Side-chain edits in a minibinder against a bacterial cytochrome c

The site on this cytochrome c from Pseudomonadota posed a problem of mixed chemistry. Its helices presented methionine, leucine and aromatic side chains among arginines and lysines, so a binder had to cover nonpolar surface while accommodating positive charge. All structures and binding outcomes described here came from computation, not experiment.

Target sequence: MQRWRRVLVLIAGMSALSAASVHGAPPEDGKAVFERRQDTMKRMGRPLYLGIGRVVKGKAPYGPDTVTAAESVASLASTLDRALFPPGSNVAESKIKPEIFAASEHVDQLIAAVKTAAGKLVPVVRTGDRAAITAAYTAVADACNACHTEFRKEE

Starting 66-residue minibinder: DDDDDRNRRLERLFFRFFHNNFNDIDGDGDDDADVLDLLYADFLDDREDGEGVDDFRMIFSLYVFA

Here is the predicted structure of the unmutated complex.
Amino acid sequence: MQRWRRVLVLIAGMSALSAASVHGAPPEDGKAVFERRQDTMKRMGRPLYLGIGRVVKGKAPYGPDTVTAAESVASLASTLDRALFPPGSNVAESKIKPEIFAASEHVDQLIAAVKTAAGKLVPVVRTGDRAAITAAYTAVADACNACHTEFRKEE
Amino acid sequence: DDDDDRNRRLERLFFRFFHNNFNDIDGDGDDDADVLDLLYADFLDDREDGEGVDDFRMIFSLYVFA
């Protein structure tokens, strides 16, 4: 009676493994996603630094272009999604730690923080209040660095 | 100091990236080069003062962190 019951338990354990392995694979080429992620990040550089950062530093004048830059940053940040960070997108050129793929809720929170900070930047920049603009720009930088510091290989 | 060591590594990575950037970069390389030139020049200038917003690492990471 007891010997055949142990054999049945072992057979039931194998069927769970096949269901888990199929569900996680994205259809897109990992290099293509890496390139799209890279393009999204690079496109922020000009509006964020030339448009706002240099104004904050007193190296460029505040003006209508500062507002346009803030709107560009918020628009680019709105496209950020955990879907830009799928397993298999850490190709050889990528600087992302593989731990990012296992931390999905945490990564969602970090992305949401960037989107929130970038969205708040727009109304603050429109005020022309330089102390408030500096604080809002710093909040964007901190939100970006939170993800970069945790998940960048060369930190 | 730990911050000095980290900044020196970022400077070396920036220098290597900038020289490679001339040959093969996505989008308009001239536009990115303008940003990176000013970022580095401002970084050197701001380092002398020791004050202001430290955004060099954040901005440079946009070009290398993916």

In the starting model, the binder's second helix laid aspartates and aliphatic side chains along the target from Arg46 to Lys59. Its third helix lay across the target's Met41 to Tyr49 and Tyr137 to Arg152 segments. Each step was made from, and compared with, the best design so far.

Step 1, Ile59Val + Ser61Asp + Phe65Met, came out ahead in the prediction and was carried forward. On the third helix, Asp61 stayed against target His148 and added a salt bridge to Arg152. Val59 kept target Tyr49 but lost Leu48, while Met65 gave up target Phe151 and formed a backbone hydrogen bond with Lys95. The new charge pair plausibly helped, although no edit was tested alone.

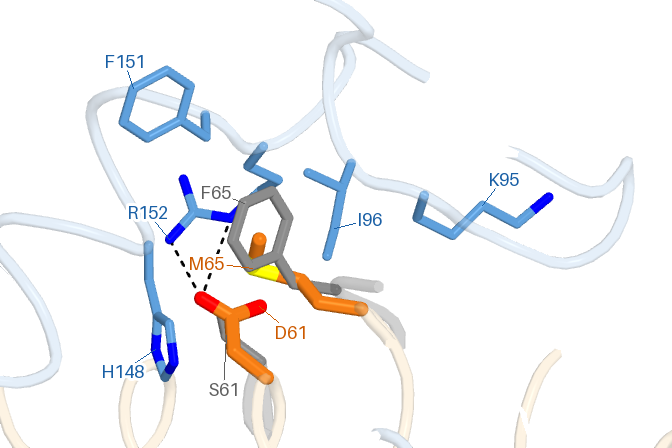
Phe65Met and Ser61Asp near target Lys95, His148 and Arg152, with the old binder laid onto the new pose, old side chains gray, new ones orange and target residues blue. Throughout, dashed lines are the polar contacts of just the one model drawn; the text counts only contacts that most of the models share.

In step 2, Phe15Val + Asp32Asn + Asp42Leu, predicted affinity fell sharply, and the binder could not be placed reliably. Binder Phe15 and Asp32 had made little contact, whereas Asp42 had hydrogen-bonded to target Tyr49 and paired with target Arg54. Leucine can do neither, which suggested a cause without excluding the other edits.

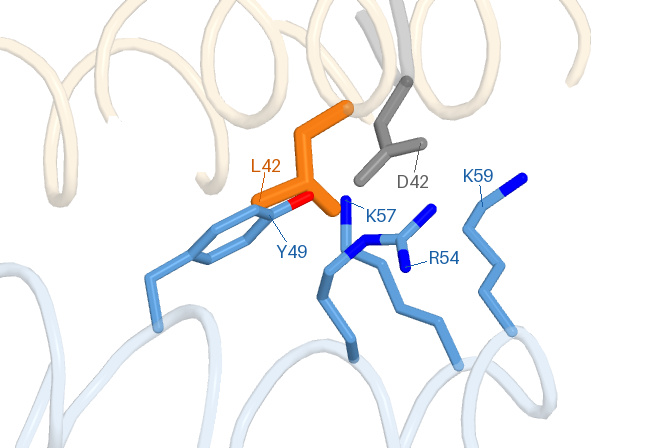
Asp42Leu, overlaid on the earlier pose, beside target Tyr49, Arg54, Lys57 and Lys59.

Step 3 introduced Asp54Arg, and the modelled interface improved. The aspartate, on the third helix, had only grazed target Asn145; the arginine rested against Ala141. Elsewhere, binder Arg9 gained a salt bridge to target Glu155, and Met65 lost its backbone hydrogen bond. A long, positive side chain may have suited this spot near target Asp142 better than an acid. The edit was kept.

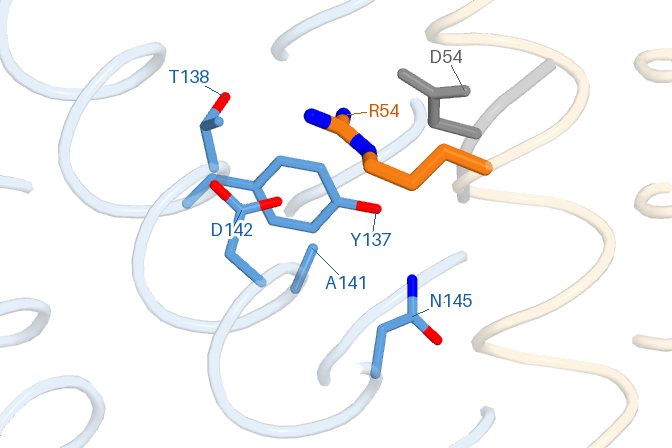
Asp54Arg near target Ala141, Asp142 and Asn145.

Step 4, Leu39Tyr + Asp42Lys + Val64Glu, came out far behind in the prediction, with no dependable binding geometry. Binder Leu39 had leaned on target Tyr49, and Val64 on Lys95. Lysine at binder position 42 would face target Arg54 and Lys59, so repulsion was a likely contributor, though its effect was not isolated.

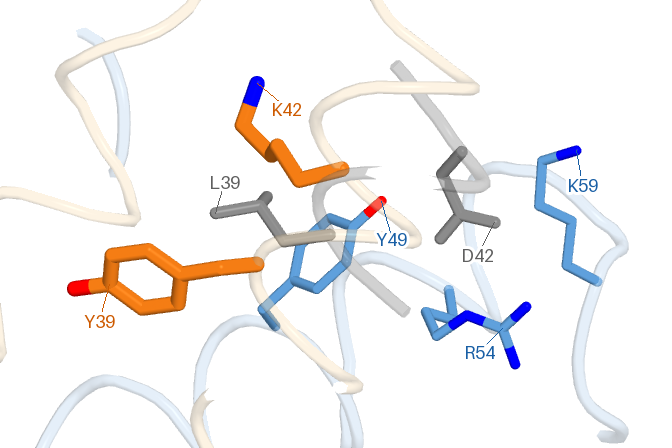
Asp42Lys and Leu39Tyr, overlaid on the earlier pose, with target Tyr49, Arg54 and Lys59.

With Val35Leu + Leu39Met + Met65Glu in step 5, predicted affinity dropped steeply, and the binder's position became uncertain. Val35 had touched target Arg46 and Leu50, Leu39 had met Tyr49, and Met65 had lain against Ile96, His148 and Arg152. Reshaping the second helix's nonpolar face or partly burying a carboxylate could each have been costly.

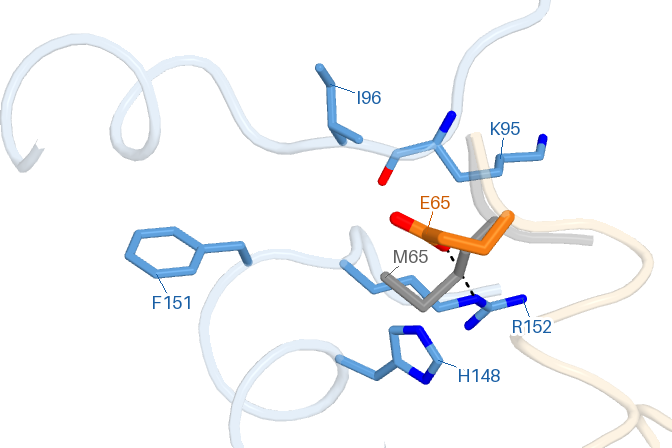
Met65Glu among target Ile96, His148, Phe151 and Arg152.

Step 6 made the single edit Leu39Phe, which was expected to reduce affinity greatly. The phenylalanine contacted target Tyr49, as leucine had. Farther away, binder Arg9 lost its salt bridge and Ala66 traded packing on target Phe34 for Arg37. The rigid ring may have fitted less well, but the contacts did not explain so large a loss.

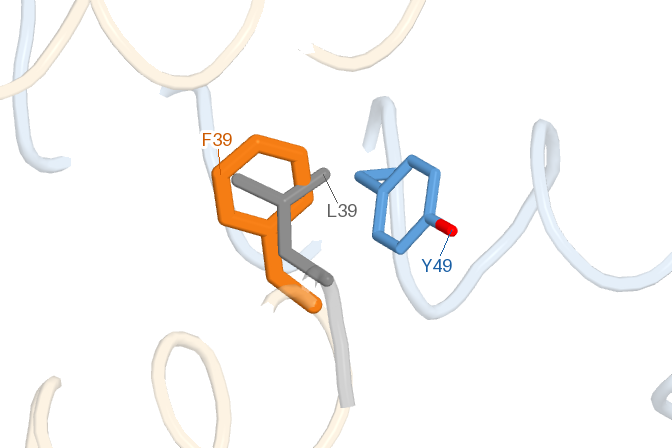
Leu39Phe beside target Tyr49.

Under Ala66Leu, step 7, the modelled interface deteriorated markedly. The binder's terminal residue kept its backbone hydrogen bonds to target Arg37 and Ser94, but left Phe34 and Gln38 for Lys95. Binder Arg57 and Met65 also stopped packing against target Arg152. The space that held a methyl group was probably too tight for leucine.

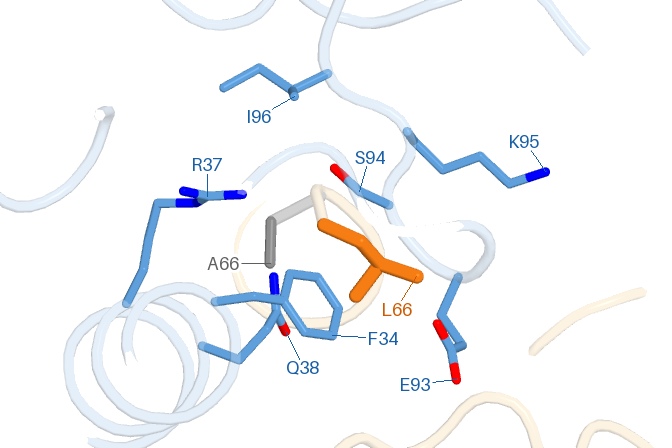
Ala66Leu with target Phe34, Arg37, Gln38, Ser94 and Lys95.

Step 8 combined Leu39Met + Met58Gln + Ala66Ile and finished far behind in the prediction, yielding no trustworthy complex. Binder Met58 had covered target Leu48, Ala141 and Asn145, a partly nonpolar patch that an amide might suit poorly. Isoleucine also enlarged the terminal residue, as leucine had, but the individual costs could not be separated.

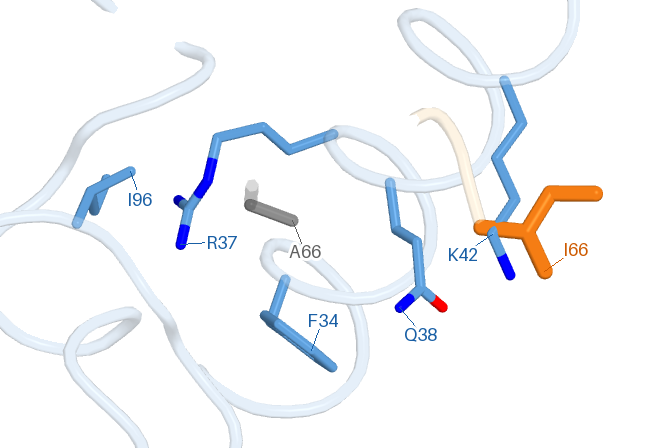
Ala66Ile, overlaid on the earlier pose, near target Phe34, Arg37 and Gln38.

After Asp46Glu + Leu62Met + Tyr63Lys in step 9, predicted affinity fell by a wide margin. Binder Glu46 kept the salt bridge to target Lys57 but not that to Lys59. Met62 retained target Met41 and Met44 while exchanging His148 for Cys144. Tyr63 had lain against target Lys42 and Gly45; its replacement brought positive charge beside Lys42. Poorer charge matching was one reasonable reading of the combined result.

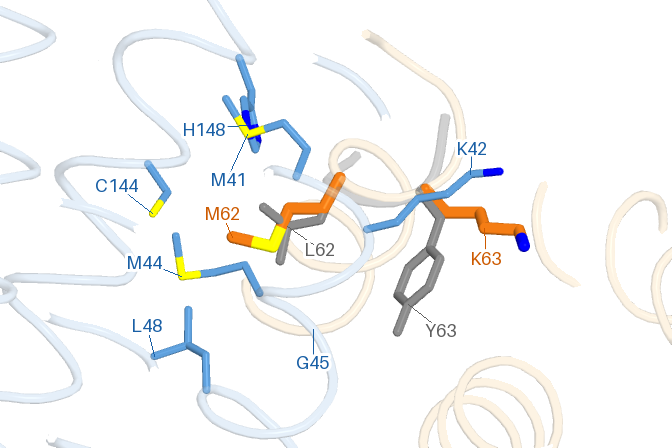
Leu62Met and Tyr63Lys with target Met41, Lys42, Met44 and Cys144.

Step 10, Arg54His, came out behind in the prediction. The histidine lost the contact with target Ala141 and merely brushed Asn145, much like the original aspartate, and binder Arg9 again lost target Glu155. Histidine is shorter than arginine and mostly neutral, so either reach or charge may have mattered. The arginine stayed.

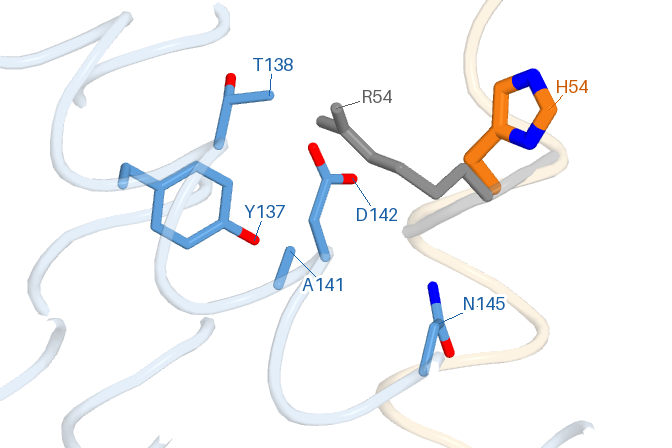
Arg54His near target Ala141, Asp142 and Asn145.

The edits of step 11, Leu39Phe + Asp55Val + Arg57Glu, were expected to reduce affinity severely, and no reliable placement emerged. Valine could not reproduce binder Asp55's salt bridge to target Lys57 or its hydrogen bond to Tyr137. Binder Arg57 had sat beside target Arg152, where an acid might seem helpful. Any such benefit was hidden in a combination that included the already unfavorable Leu39Phe.

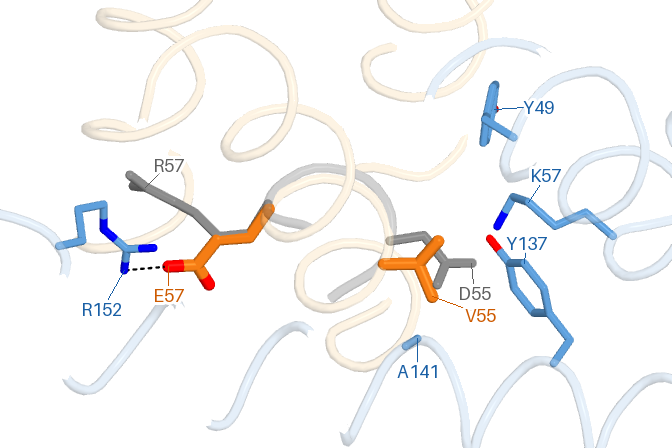
Asp55Val and Arg57Glu with target Lys57, Tyr137 and Arg152.

Step 12 brought Asp61Ser + Tyr63Thr + Met65Trp, and predicted affinity fell heavily, leaving the binding mode unresolved. Serine removed the charge that had paired with target Arg152, and threonine removed the ring that had covered target Lys42 and Gly45. Tryptophan may also have crowded the space by target Ile96 and His148. Any of these could have contributed.

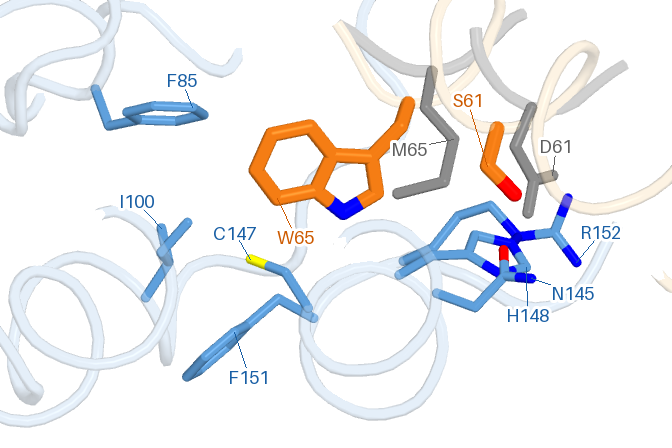
Met65Trp and Asp61Ser near target His148, Phe151 and Arg152.

In step 13, Asp31Glu + Leu38Asn + Met65Gln, the modelled interface deteriorated greatly. Binder position 31 remained marginal beside target Arg46, while Asn38 kept target Leu50 but lost target Arg54. Gln65 left target Ile96, His148 and Arg152 for Phe34 and Glu93, gaining a backbone hydrogen bond to Lys95. The amides may have been poor substitutes for the nonpolar packing they replaced.

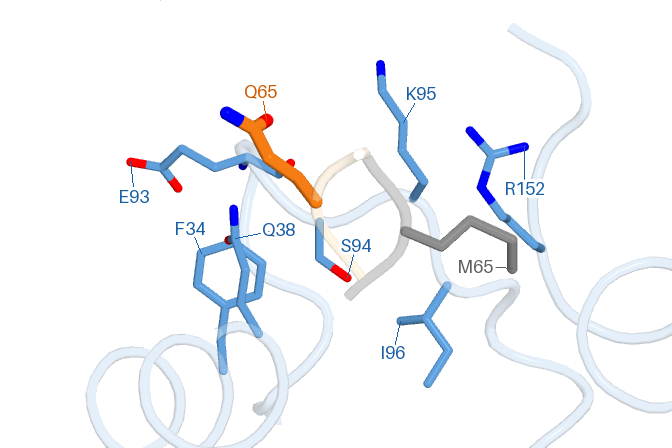
Met65Gln with target Phe34, Glu93, Lys95, Ile96 and Arg152.

With Asp34Glu + Leu38Thr + Leu62Phe in step 14, predicted affinity rose, and these edits were carried forward. Binder Glu34 preserved the salt bridge to target Arg46, and Thr38 still touched target Leu50 and Arg54. Phe62 kept target Met41, Met44 and His148 while extending to Gly45, Leu48 and Cys144. Binder Arg54 gained a backbone hydrogen bond with target Asn145, although Tyr63 lost Gly45. Fuller occupation of a largely nonpolar hollow by the ring was a plausible explanation, but Leu62Phe was never tried alone.

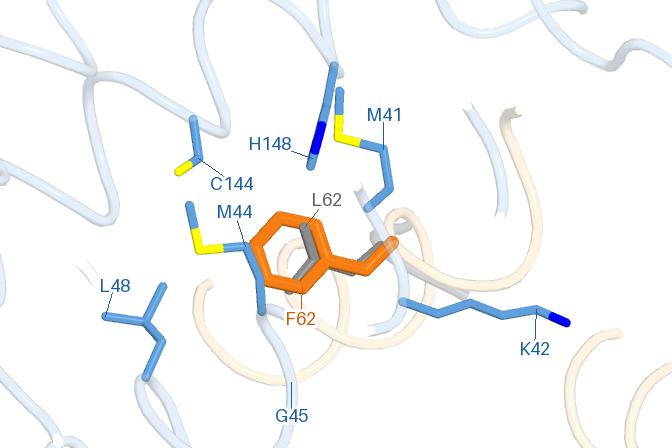
Leu62Phe among target Met41, Met44, Gly45, Leu48, Cys144 and His148.

Step 15, Asp45Glu, left predicted affinity essentially unchanged and was not adopted. Either acid on the second helix formed a salt bridge with target Lys59, suggesting that this pairing tolerated an extra methylene group.

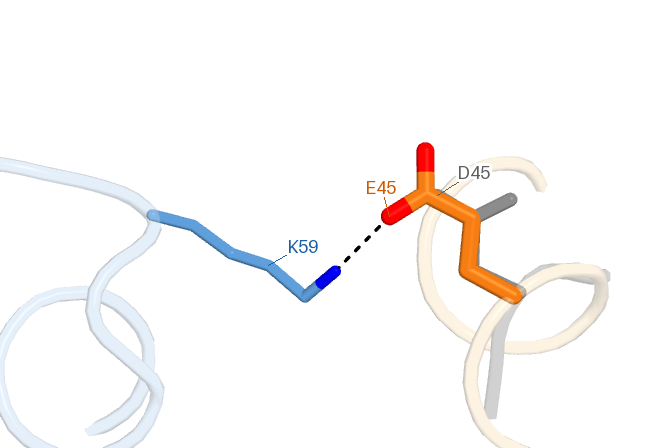
Asp45Glu beside target Lys59.

Step 16, Leu13Met + Asp32Asn + Arg54Tyr, came out far behind in the prediction. Met13, on the first helix, still touched target Glu155, and Asn32 remained peripheral. Tyr54 kept target Ala141 and hydrogen-bonded to Asp142 instead of Asn145, while binder Asp55 lost target Tyr49 and Phe62 lost Gly45. Losing the positive charge or this packing may have outweighed the new hydrogen bonds, but the contacts gave no clear cause.

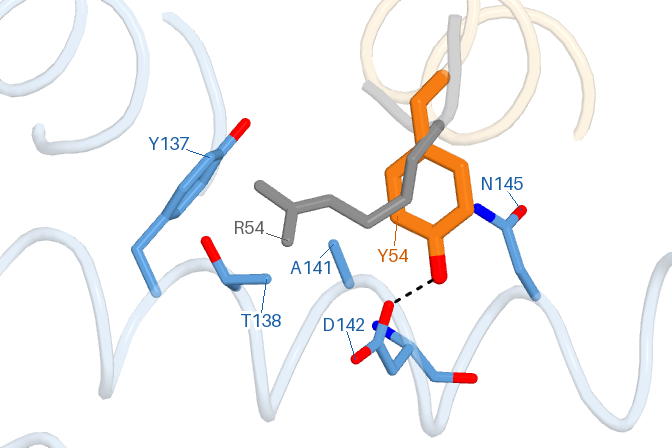
Arg54Tyr near target Ala141, Asp142 and Asn145.

The best design overall came from step 14 and carried Asp34Glu + Leu38Thr + Asp54Arg + Ile59Val + Ser61Asp + Leu62Phe + Phe65Met. It came out far ahead of the start in the prediction, and its interface was modelled with confidence.

Final sequence: DDDDDRNRRLERLFFRFFHNNFNDIDGDGDDDAEVLDTLYADFLDDREDGEGVRDFRMVFDFYVMA

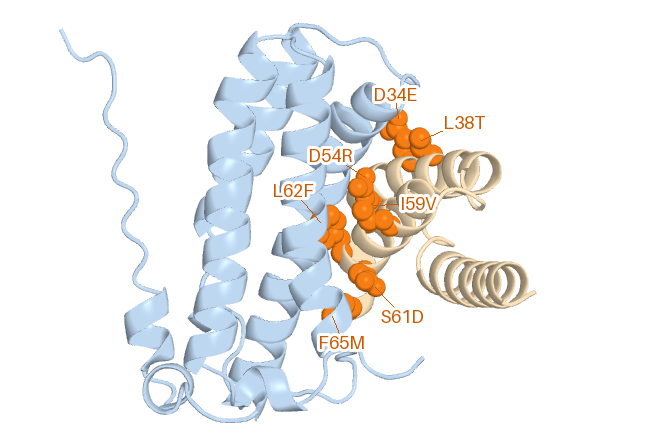
The whole final complex, with the target pale blue, the binder pale orange and side chains that differ from the start as orange spheres.

Overall, the predictions favored a nonpolar center bordered by acids. The center comprised binder Met58 and an aromatic Phe62 over the target surface around Met41, Leu48 and Cys144, with aliphatic Val35, Leu39 and Val59 around target Tyr49 and Leu50. Flexible, nonpolar Met65 lay by target Ile96 and His148, and a small Ala66 by Phe34. Acids at binder positions 34, 42, 45, 46, 55 and 61 met the target's Arg46, Arg54, Lys57, Lys59 and Arg152, whereas binder position 54 favored arginine over aspartate or histidine.

The predictions argued most directly against phenylalanine at binder position 39 and leucine at 66, each tested alone. With less certainty, because the edits came in groups, they disfavored removing the acids at 42, 55 and 61, placing lysine at 63 beside target Lys42, and substituting polar side chains for the methionines at 58 and 65.